# Side-chain replacements in a nanobody directed at a Lachnospiraceae protein

The target was a nitroreductase TM1586 domain-containing protein from Lachnospiraceae.

Target sequence: MVFSKKIYLSPDIKKDYRKYMRSLKMNKSGFLLYLVVFLEGENSLSLVHNSIFLNNYRKSDALIVGLALGKKAGINLIGNIVEDTYKKRNDFEYYSFFKSEEA

Starting nanobody, numbered sequentially along the chain: QVQLQESGGGLVQAGGSLRLSCAASGRTDGIITMGWFRQAPGKEREFVATILLGGSLTYYTDSVKGRFTISRDNAKNTVYLQMNSLKPDDTAVYYCAANRNFPGGGGFSRPYGYWGQGTQVTVSS

All structures were predicted, and the binding outcomes were computed from them rather than measured.

## 1. Leu57Phe

Leu57, in the binder's CDR2, packed against Val82 and Glu83 of a target helix. Predicted binding improved after Leu57Phe, and this variant became the reference, the design on which later rounds were built and against which they were compared. Phe57 kept both contacts and also reached target Phe92, probably because its ring spanned more of this largely hydrophobic surface. Binder Asn101 moved a hydrogen bond from target Ser44 to Ser46.

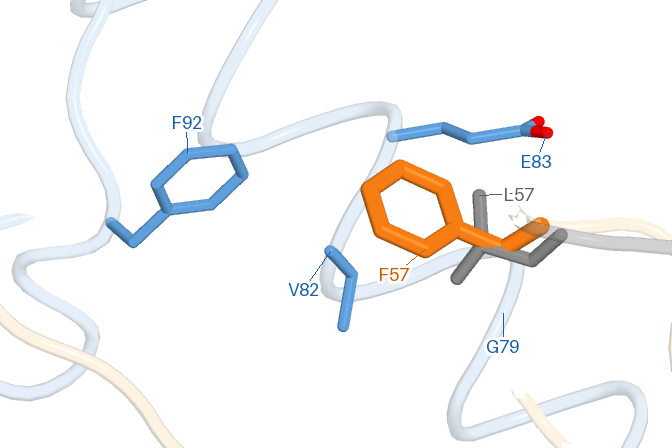
Leu57Phe near target Val82, Glu83 and Phe92, with the old side chain in gray, the new in orange and target residues in blue. Dashes in these pictures mark polar contacts in a single prediction; the description keeps to bonds found in a majority of the models.

## 2. Phe102Val/Pro103Ser/Gly104Ser

In CDR3, binder residues Phe102, Pro103 and Gly104 made backbone hydrogen bonds to target Leu45, Tyr94 and Asn43, respectively, and Phe102 also lay against target Ile78 and Val82. With all three replaced, the modelled complex was much weaker, and the reference stood. The nanobody shifted, Ser103 only grazed the target, and binder Ile32 left target Ile75, although the bonds to Leu45 and Asn43 survived. This round alone could not assign the loss to one replacement.

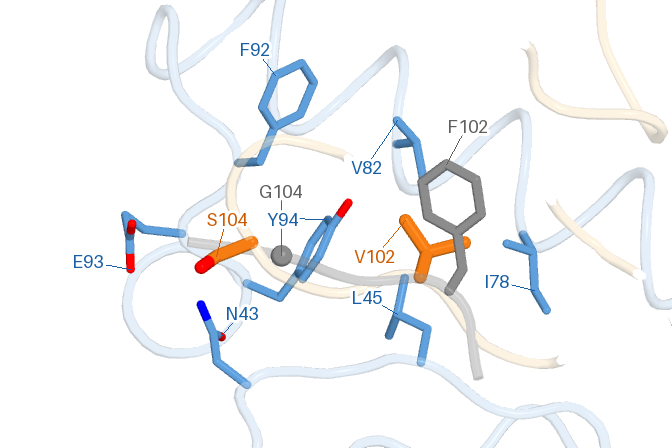
Phe102Val and Gly104Ser with target Asn43, Leu45, Ile78, Val82 and Tyr94.

## 3. Leu52Ile/Phe102Val/Gly104Ser

Binder Leu52, in CDR2, rested on target Ile75 and Ile78, while Phe102 and Gly104 were bonded to the target strand at Leu45 and Asn43. These replacements raised predicted binding above the reference, and all three were carried forward.

Ile52 settled on target Gly79, and Val102 kept its backbone bond while packing on target Tyr94. Ser104 retained the Asn43 bond, packed against target Phe38, Asn43 and Tyr94, and hydrogen-bonded to the backbone of target Phe92 and Tyr94. A small hydroxyl-bearing side chain plausibly suited this confined site. Elsewhere, binder Asp29 formed a salt bridge with target Lys71, binder Ile32 reached target Ile78, and binder Gly55 bonded to target Asn76. The gain belonged to the combination.

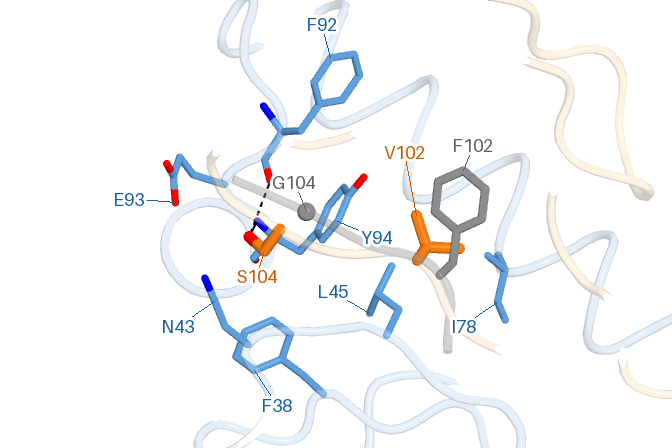
Gly104Ser and Phe102Val with target Phe38, Asn43, Leu45, Phe92 and Tyr94.

## 4. Asn101Lys/Pro103Ser/Gly106Ile

Within CDR3, Asn101 packed on target Ser44, Pro103 now only brushed the target, and Gly106 had no stable partner. Computed binding fell after the triple replacement, which was not kept. Lys101 formed a salt bridge with target Glu42, but Ser103 and Ile106 made only marginal contact, and binder Ser104 lost its packing on target Phe38 and Asn43 and its bond to Tyr94. The new charge pair apparently did not compensate for the disturbed loop.

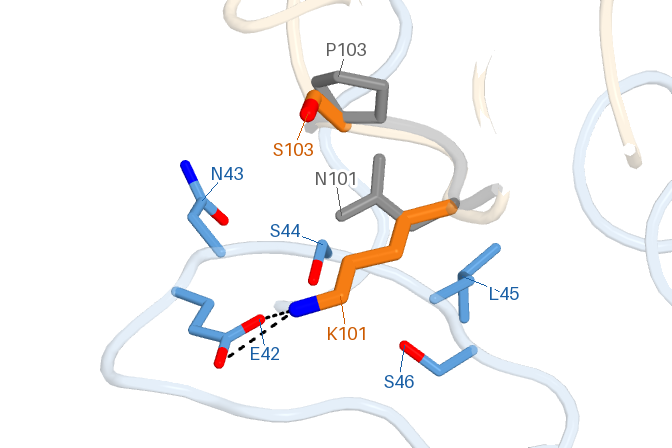
Asn101Lys and Pro103Ser near target Glu42, Asn43 and Ser44.

## 5. Asn101Lys

Binder Asn101, the partner of target Ser44, was next replaced alone. The complex was predicted to be weaker, and Asn101 was retained. Lys101 found no lasting contact, and binder Val102 lost its backbone bond to target Leu45. Since lysine had not helped even when it reached Glu42, the shorter, neutral residue probably fitted better beside this strand.

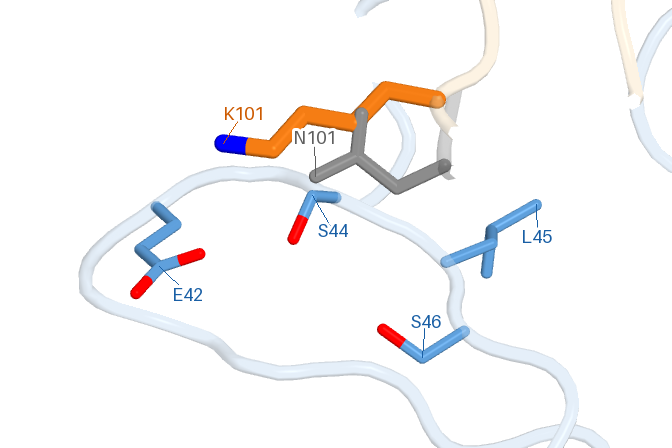
Asn101Lys near target Glu42, Ser44, Leu45 and Ser46.

## 6. Pro103Ser

Binder Pro103 lay in light contact with target Asn43, Ser44 and Tyr94. Serine here put predicted binding far below the reference, and proline stayed. Ser103 made similarly little contact, but the pose moved, separating binder Gly55, Asn101 and Ser104 from target Asn76, Ser44 and Phe38, respectively. Proline restricts backbone rotation and may have held CDR3 in shape. Its removal could also have contributed to the losses in rounds 2 and 4.

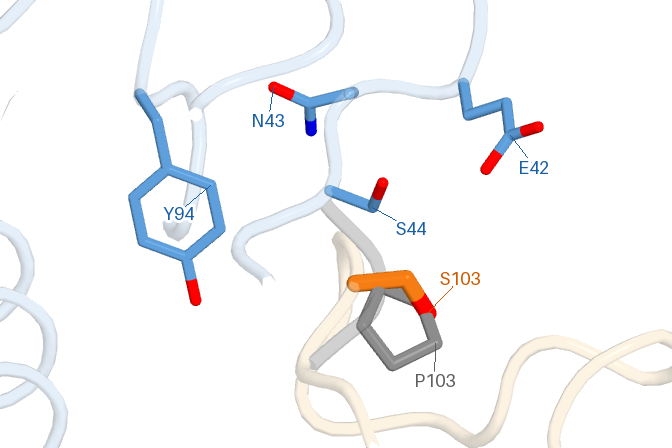
Pro103Ser near target Glu42, Asn43, Ser44 and Tyr94.

## 7. Pro111Gly

Pro111, later in the binder's CDR3, had no persistent target contact. Predicted binding was essentially unchanged after Pro111Gly, and the reference stood. Gly111 was equally uninvolved, suggesting that rigidity mattered less in this part of the loop.

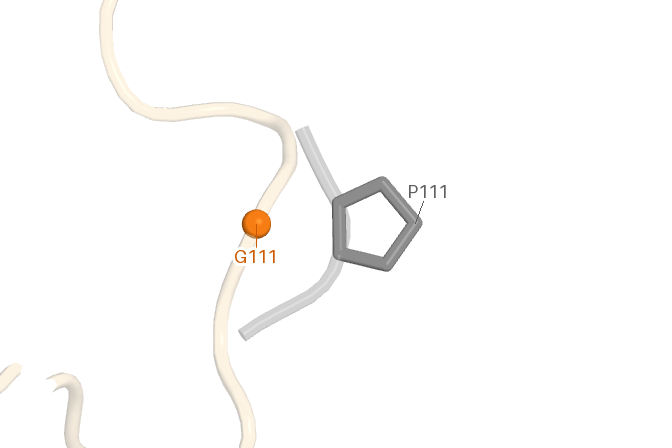
Pro111Gly, with no target residue close enough to be drawn.

## 8. Gly105Tyr

Binder Gly105, in CDR3, formed a backbone hydrogen bond with Phe92 in a target loop. When tyrosine was introduced, the modelled complex was weaker, so glycine was kept. The bond disappeared, and the ring only skimmed target Asn43 and Glu93. The close approach of the two backbones may have required glycine's small size or conformational freedom.

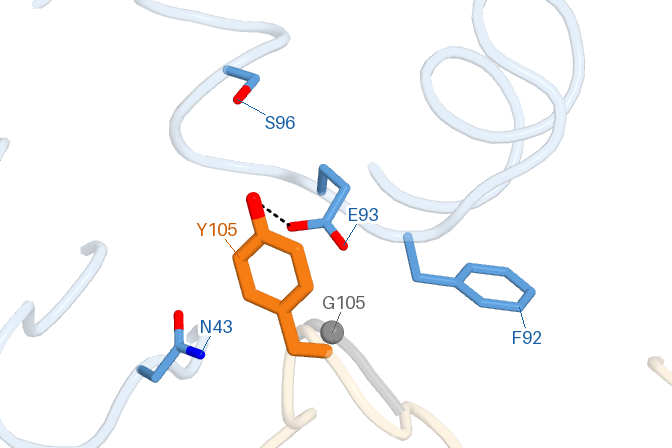
Gly105Tyr near target Asn43, Phe92 and Glu93.

## 9. Tyr59Leu

Tyr59, in the binder's CDR2, packed against target Tyr86 and Phe92. Tyr59Leu lowered predicted binding sharply relative to the reference and was discarded. No reliable pose emerged, so new contacts could not be described. Leucine lacked both the ring and the hydroxyl of tyrosine, and either might have mattered.

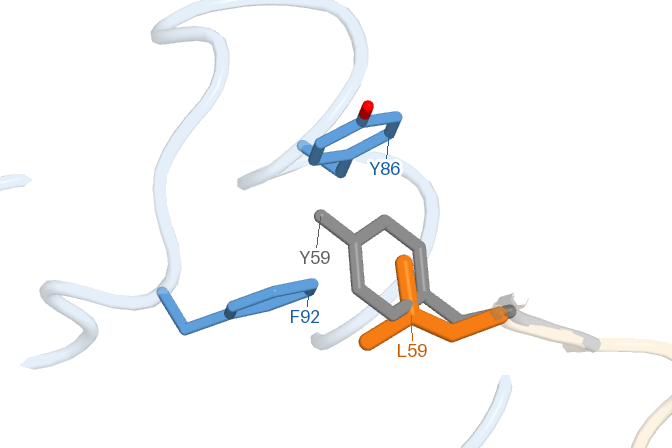
Tyr59Leu laid onto the reference pose, beside target Tyr86 and Phe92.

## 10. Phe57Trp/Val102Ile/Gly105Asn

Binder Phe57 covered target Val82, Glu83, Tyr86 and Phe92, while Val102 and Gly105 were bonded to the target backbone at Leu45 and Phe92. Computed binding dropped greatly after all three were enlarged, and none was adopted. Trp57 packed only on Glu83, and Asn105 lost the backbone bond. Ile102 gained contact with target Ile78 and Val82, but binder Ser104 left target Phe38. Crowding was a plausible cause, though its source was not isolated.

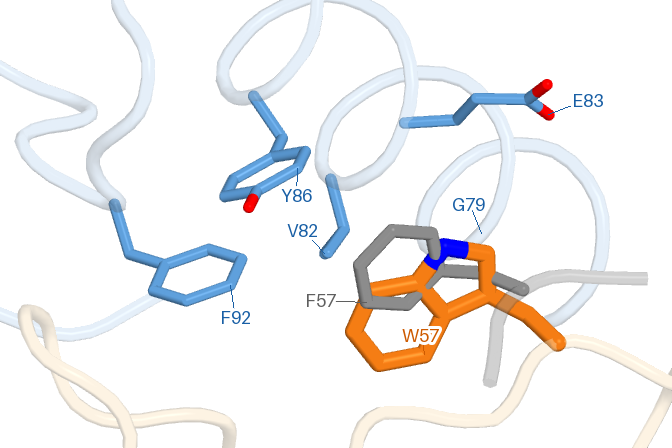
Phe57Trp near target Val82, Glu83, Tyr86 and Phe92.

## 11. Phe57Pro/Gly105Ser/Phe108Ser

All three binder residues touched target Phe92: Phe57 and the CDR3 residue Phe108 through packing, and Gly105 through its backbone. With the replacements, the complex was predicted to be far weaker, and the reference remained. Pro57 scarcely reached the target helix, and neither serine held a contact. Removing three partners of Phe92 together probably accounted for much of the loss.

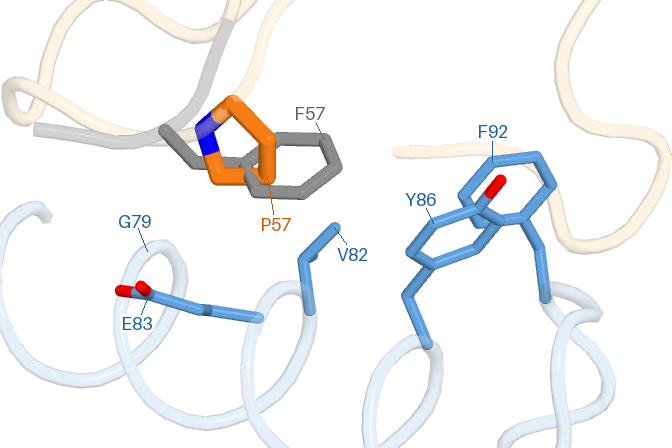
Phe57Pro near target Gly79, Val82, Glu83, Tyr86 and Phe92.

## 12. Ser56Gly

Binder Ser56, in CDR2, did not consistently touch the target. Ser56Gly left predicted binding about level with the reference and was not carried forward. Glycine made no steady contact either, so the serine side chain appeared dispensable.

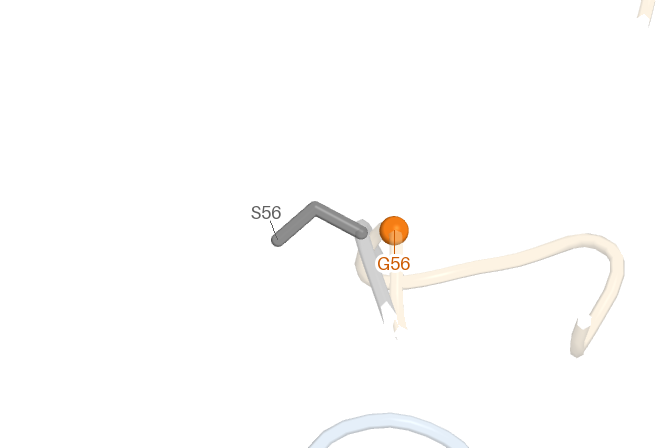
Ser56Gly, with no target residue near enough to be shown.

## 13. Val102Phe

Binder Val102 bonded to target Leu45 and packed on Tyr94, and this replacement restored the starting residue. Predicted binding was strongly reduced, and valine was retained. Phe102 kept both contacts and added target Val82 and Phe92, yet binder Ser104 lost its packing on target Phe38 and its bond to Tyr94, and binder Gly55 lost target Asn76. The ring, earlier accommodated alongside Leu52 and Gly104, seemed too bulky for the arrangement reached in round 3.

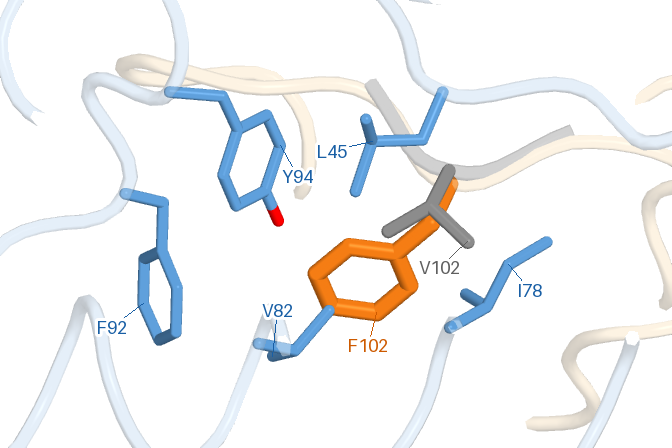
Val102Phe with target Leu45, Ile78, Val82, Phe92 and Tyr94.

## 14. Ile52Asn/Val102Ile/Tyr112Trp

Binder Ile52 rested on target Gly79, Val102 engaged target Leu45 and Tyr94, and Tyr112 in CDR3 had no regular partner. Once these were replaced, the computed complex was much weaker, and the variant was set aside. It gave no dependable pose. A polar asparagine may have been unsuited to the nonpolar helix face, but the other replacements could also have been responsible.

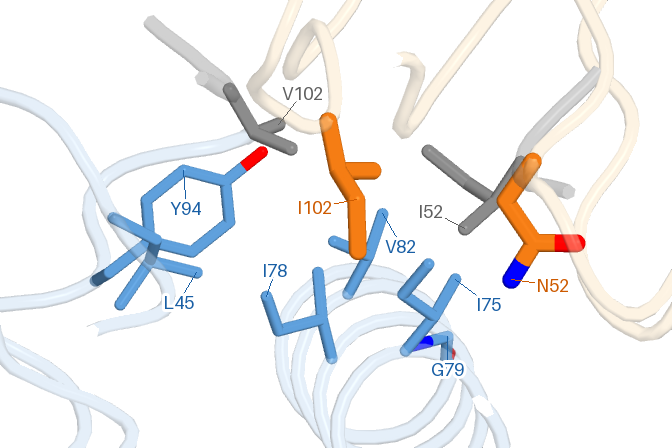
Val102Ile and Ile52Asn laid onto the reference pose, with target Leu45, Ile78, Gly79 and Tyr94.

## 15. Gly54Ser

Binder Gly54, in CDR2, lay at the edge of contact with target Ile75, Asn76 and Gly79. With serine, predicted binding stayed close to the reference, which was kept. Ser54 packed on Ile75 and Asn76, while binder Gly55 lost its bond to Asn76, and the two effects may have cancelled.

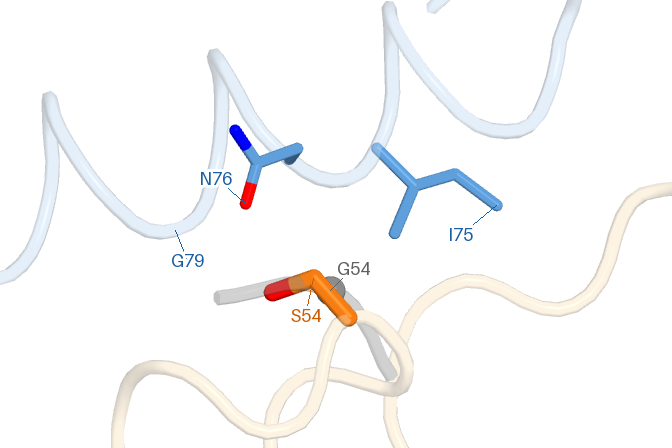
Gly54Ser near target Ile75, Asn76 and Gly79.

## 16. Pro103Leu

Binder Pro103, which grazed target Asn43, Ser44 and Tyr94, was changed to a larger nonpolar residue. Modelled binding declined after Pro103Leu, and proline again stayed. Leu103 also touched the target only lightly, so contacts did not explain the result. The failure of both serine and leucine pointed to proline's backbone constraint.

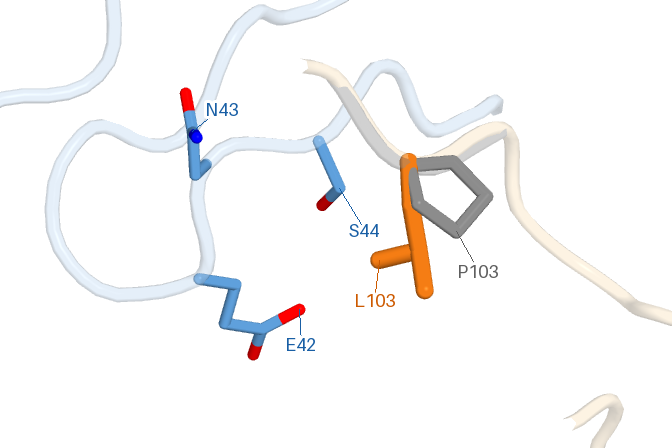
Pro103Leu near target Glu42, Asn43 and Ser44.

## 17. Gly54Ser/Phe57Leu/Val102Tyr

Binder Gly54 brushed the target helix, Phe57 spanned target Val82, Glu83, Tyr86 and Phe92, and Val102 engaged target Leu45 and Tyr94. With the three replacements, the predicted complex was far weaker, and the reference stood. The nanobody shifted, leaving Leu57 on target Gly79 and Tyr102 on target Ile78. The Leu45 bond was lost, as was the salt bridge from binder Asp29 to target Lys71. Because Gly54Ser alone had been neutral, the other two were the likelier causes, consistent with rounds 1 and 13.

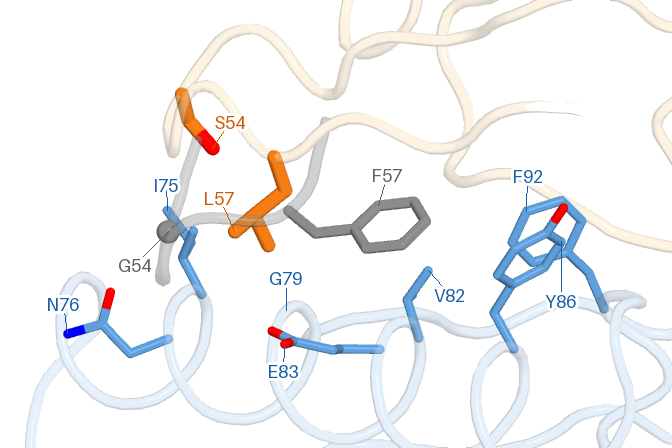
Phe57Leu and Gly54Ser with target Ile75, Gly79, Val82, Glu83, Tyr86 and Phe92.

## 18. Tyr59Phe

Binder Tyr59 packed on target Tyr86 and Phe92, and this replacement removed only its hydroxyl. Predicted binding fell far below the reference, and tyrosine was kept. Phe59 held Phe92 but lost Tyr86, and binder Phe57 also lost Phe92. The hydroxyl may have helped position this aromatic cluster, although no hydrogen bond from it to the target was identified.

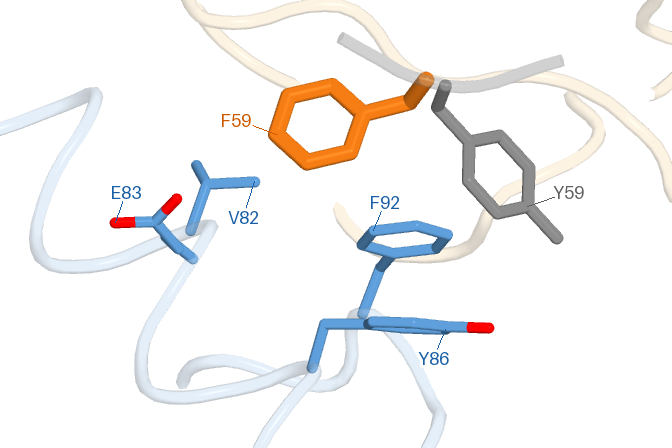
Tyr59Phe with target Val82, Glu83, Tyr86 and Phe92.

## The resulting design and the preferences of the target

The best design came from round 3 and carried Leu52Ile/Leu57Phe/Phe102Val/Gly104Ser. It was predicted to bind far better than the starting nanobody, with a confidently modelled interface.

Final sequence: QVQLQESGGGLVQAGGSLRLSCAASGRTDGIITMGWFRQAPGKEREFVATIILGGSFTYYTDSVKGRFTISRDNAKNTVYLQMNSLKPDDTAVYYCAANRNVPSGGGFSRPYGYWGQGTQVTVSS

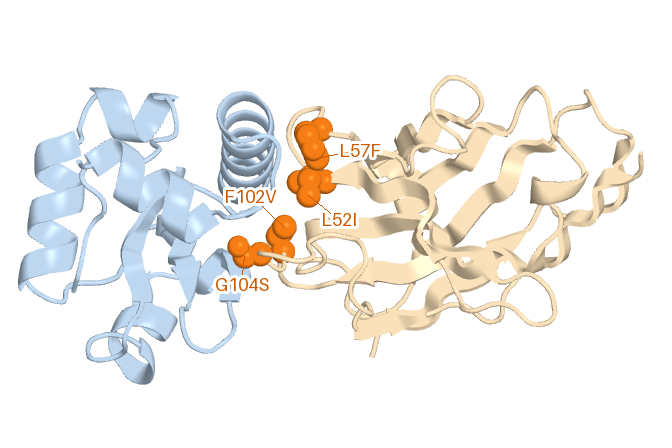
The final complex, with the target in pale blue, the binder in pale orange and the side chains that differ from the start as orange spheres.

The predictions favored an aromatic cluster around target Phe92, formed by binder Phe57, Tyr59 and Phe108. Phenylalanine outperformed leucine at position 57, and neither leucine nor phenylalanine could stand in for Tyr59. Along the target helix, the favored design placed the nonpolar Ile32 and Ile52 against target Ile75, Ile78 and Gly79, with Asp29 paired to target Lys71, although these contacts were not tested individually.

In the binder's CDR3, the models favored compact residues that preserved backbone bonds to target Asn43, Leu45 and Phe92: neutral Asn101, small Val102, rigid Pro103, Ser104 with its hydroxyl, and Gly105. They disfavored lysine at 101, an aromatic ring at 102 in this setting, loss of the proline at 103, and a side chain at 105, since all three tried there removed the Phe92 bond. Binder positions 54, 56 and 111 tolerated the replacements tested without gain. Added contacts brought no predicted benefit when they displaced those already holding the loops in place.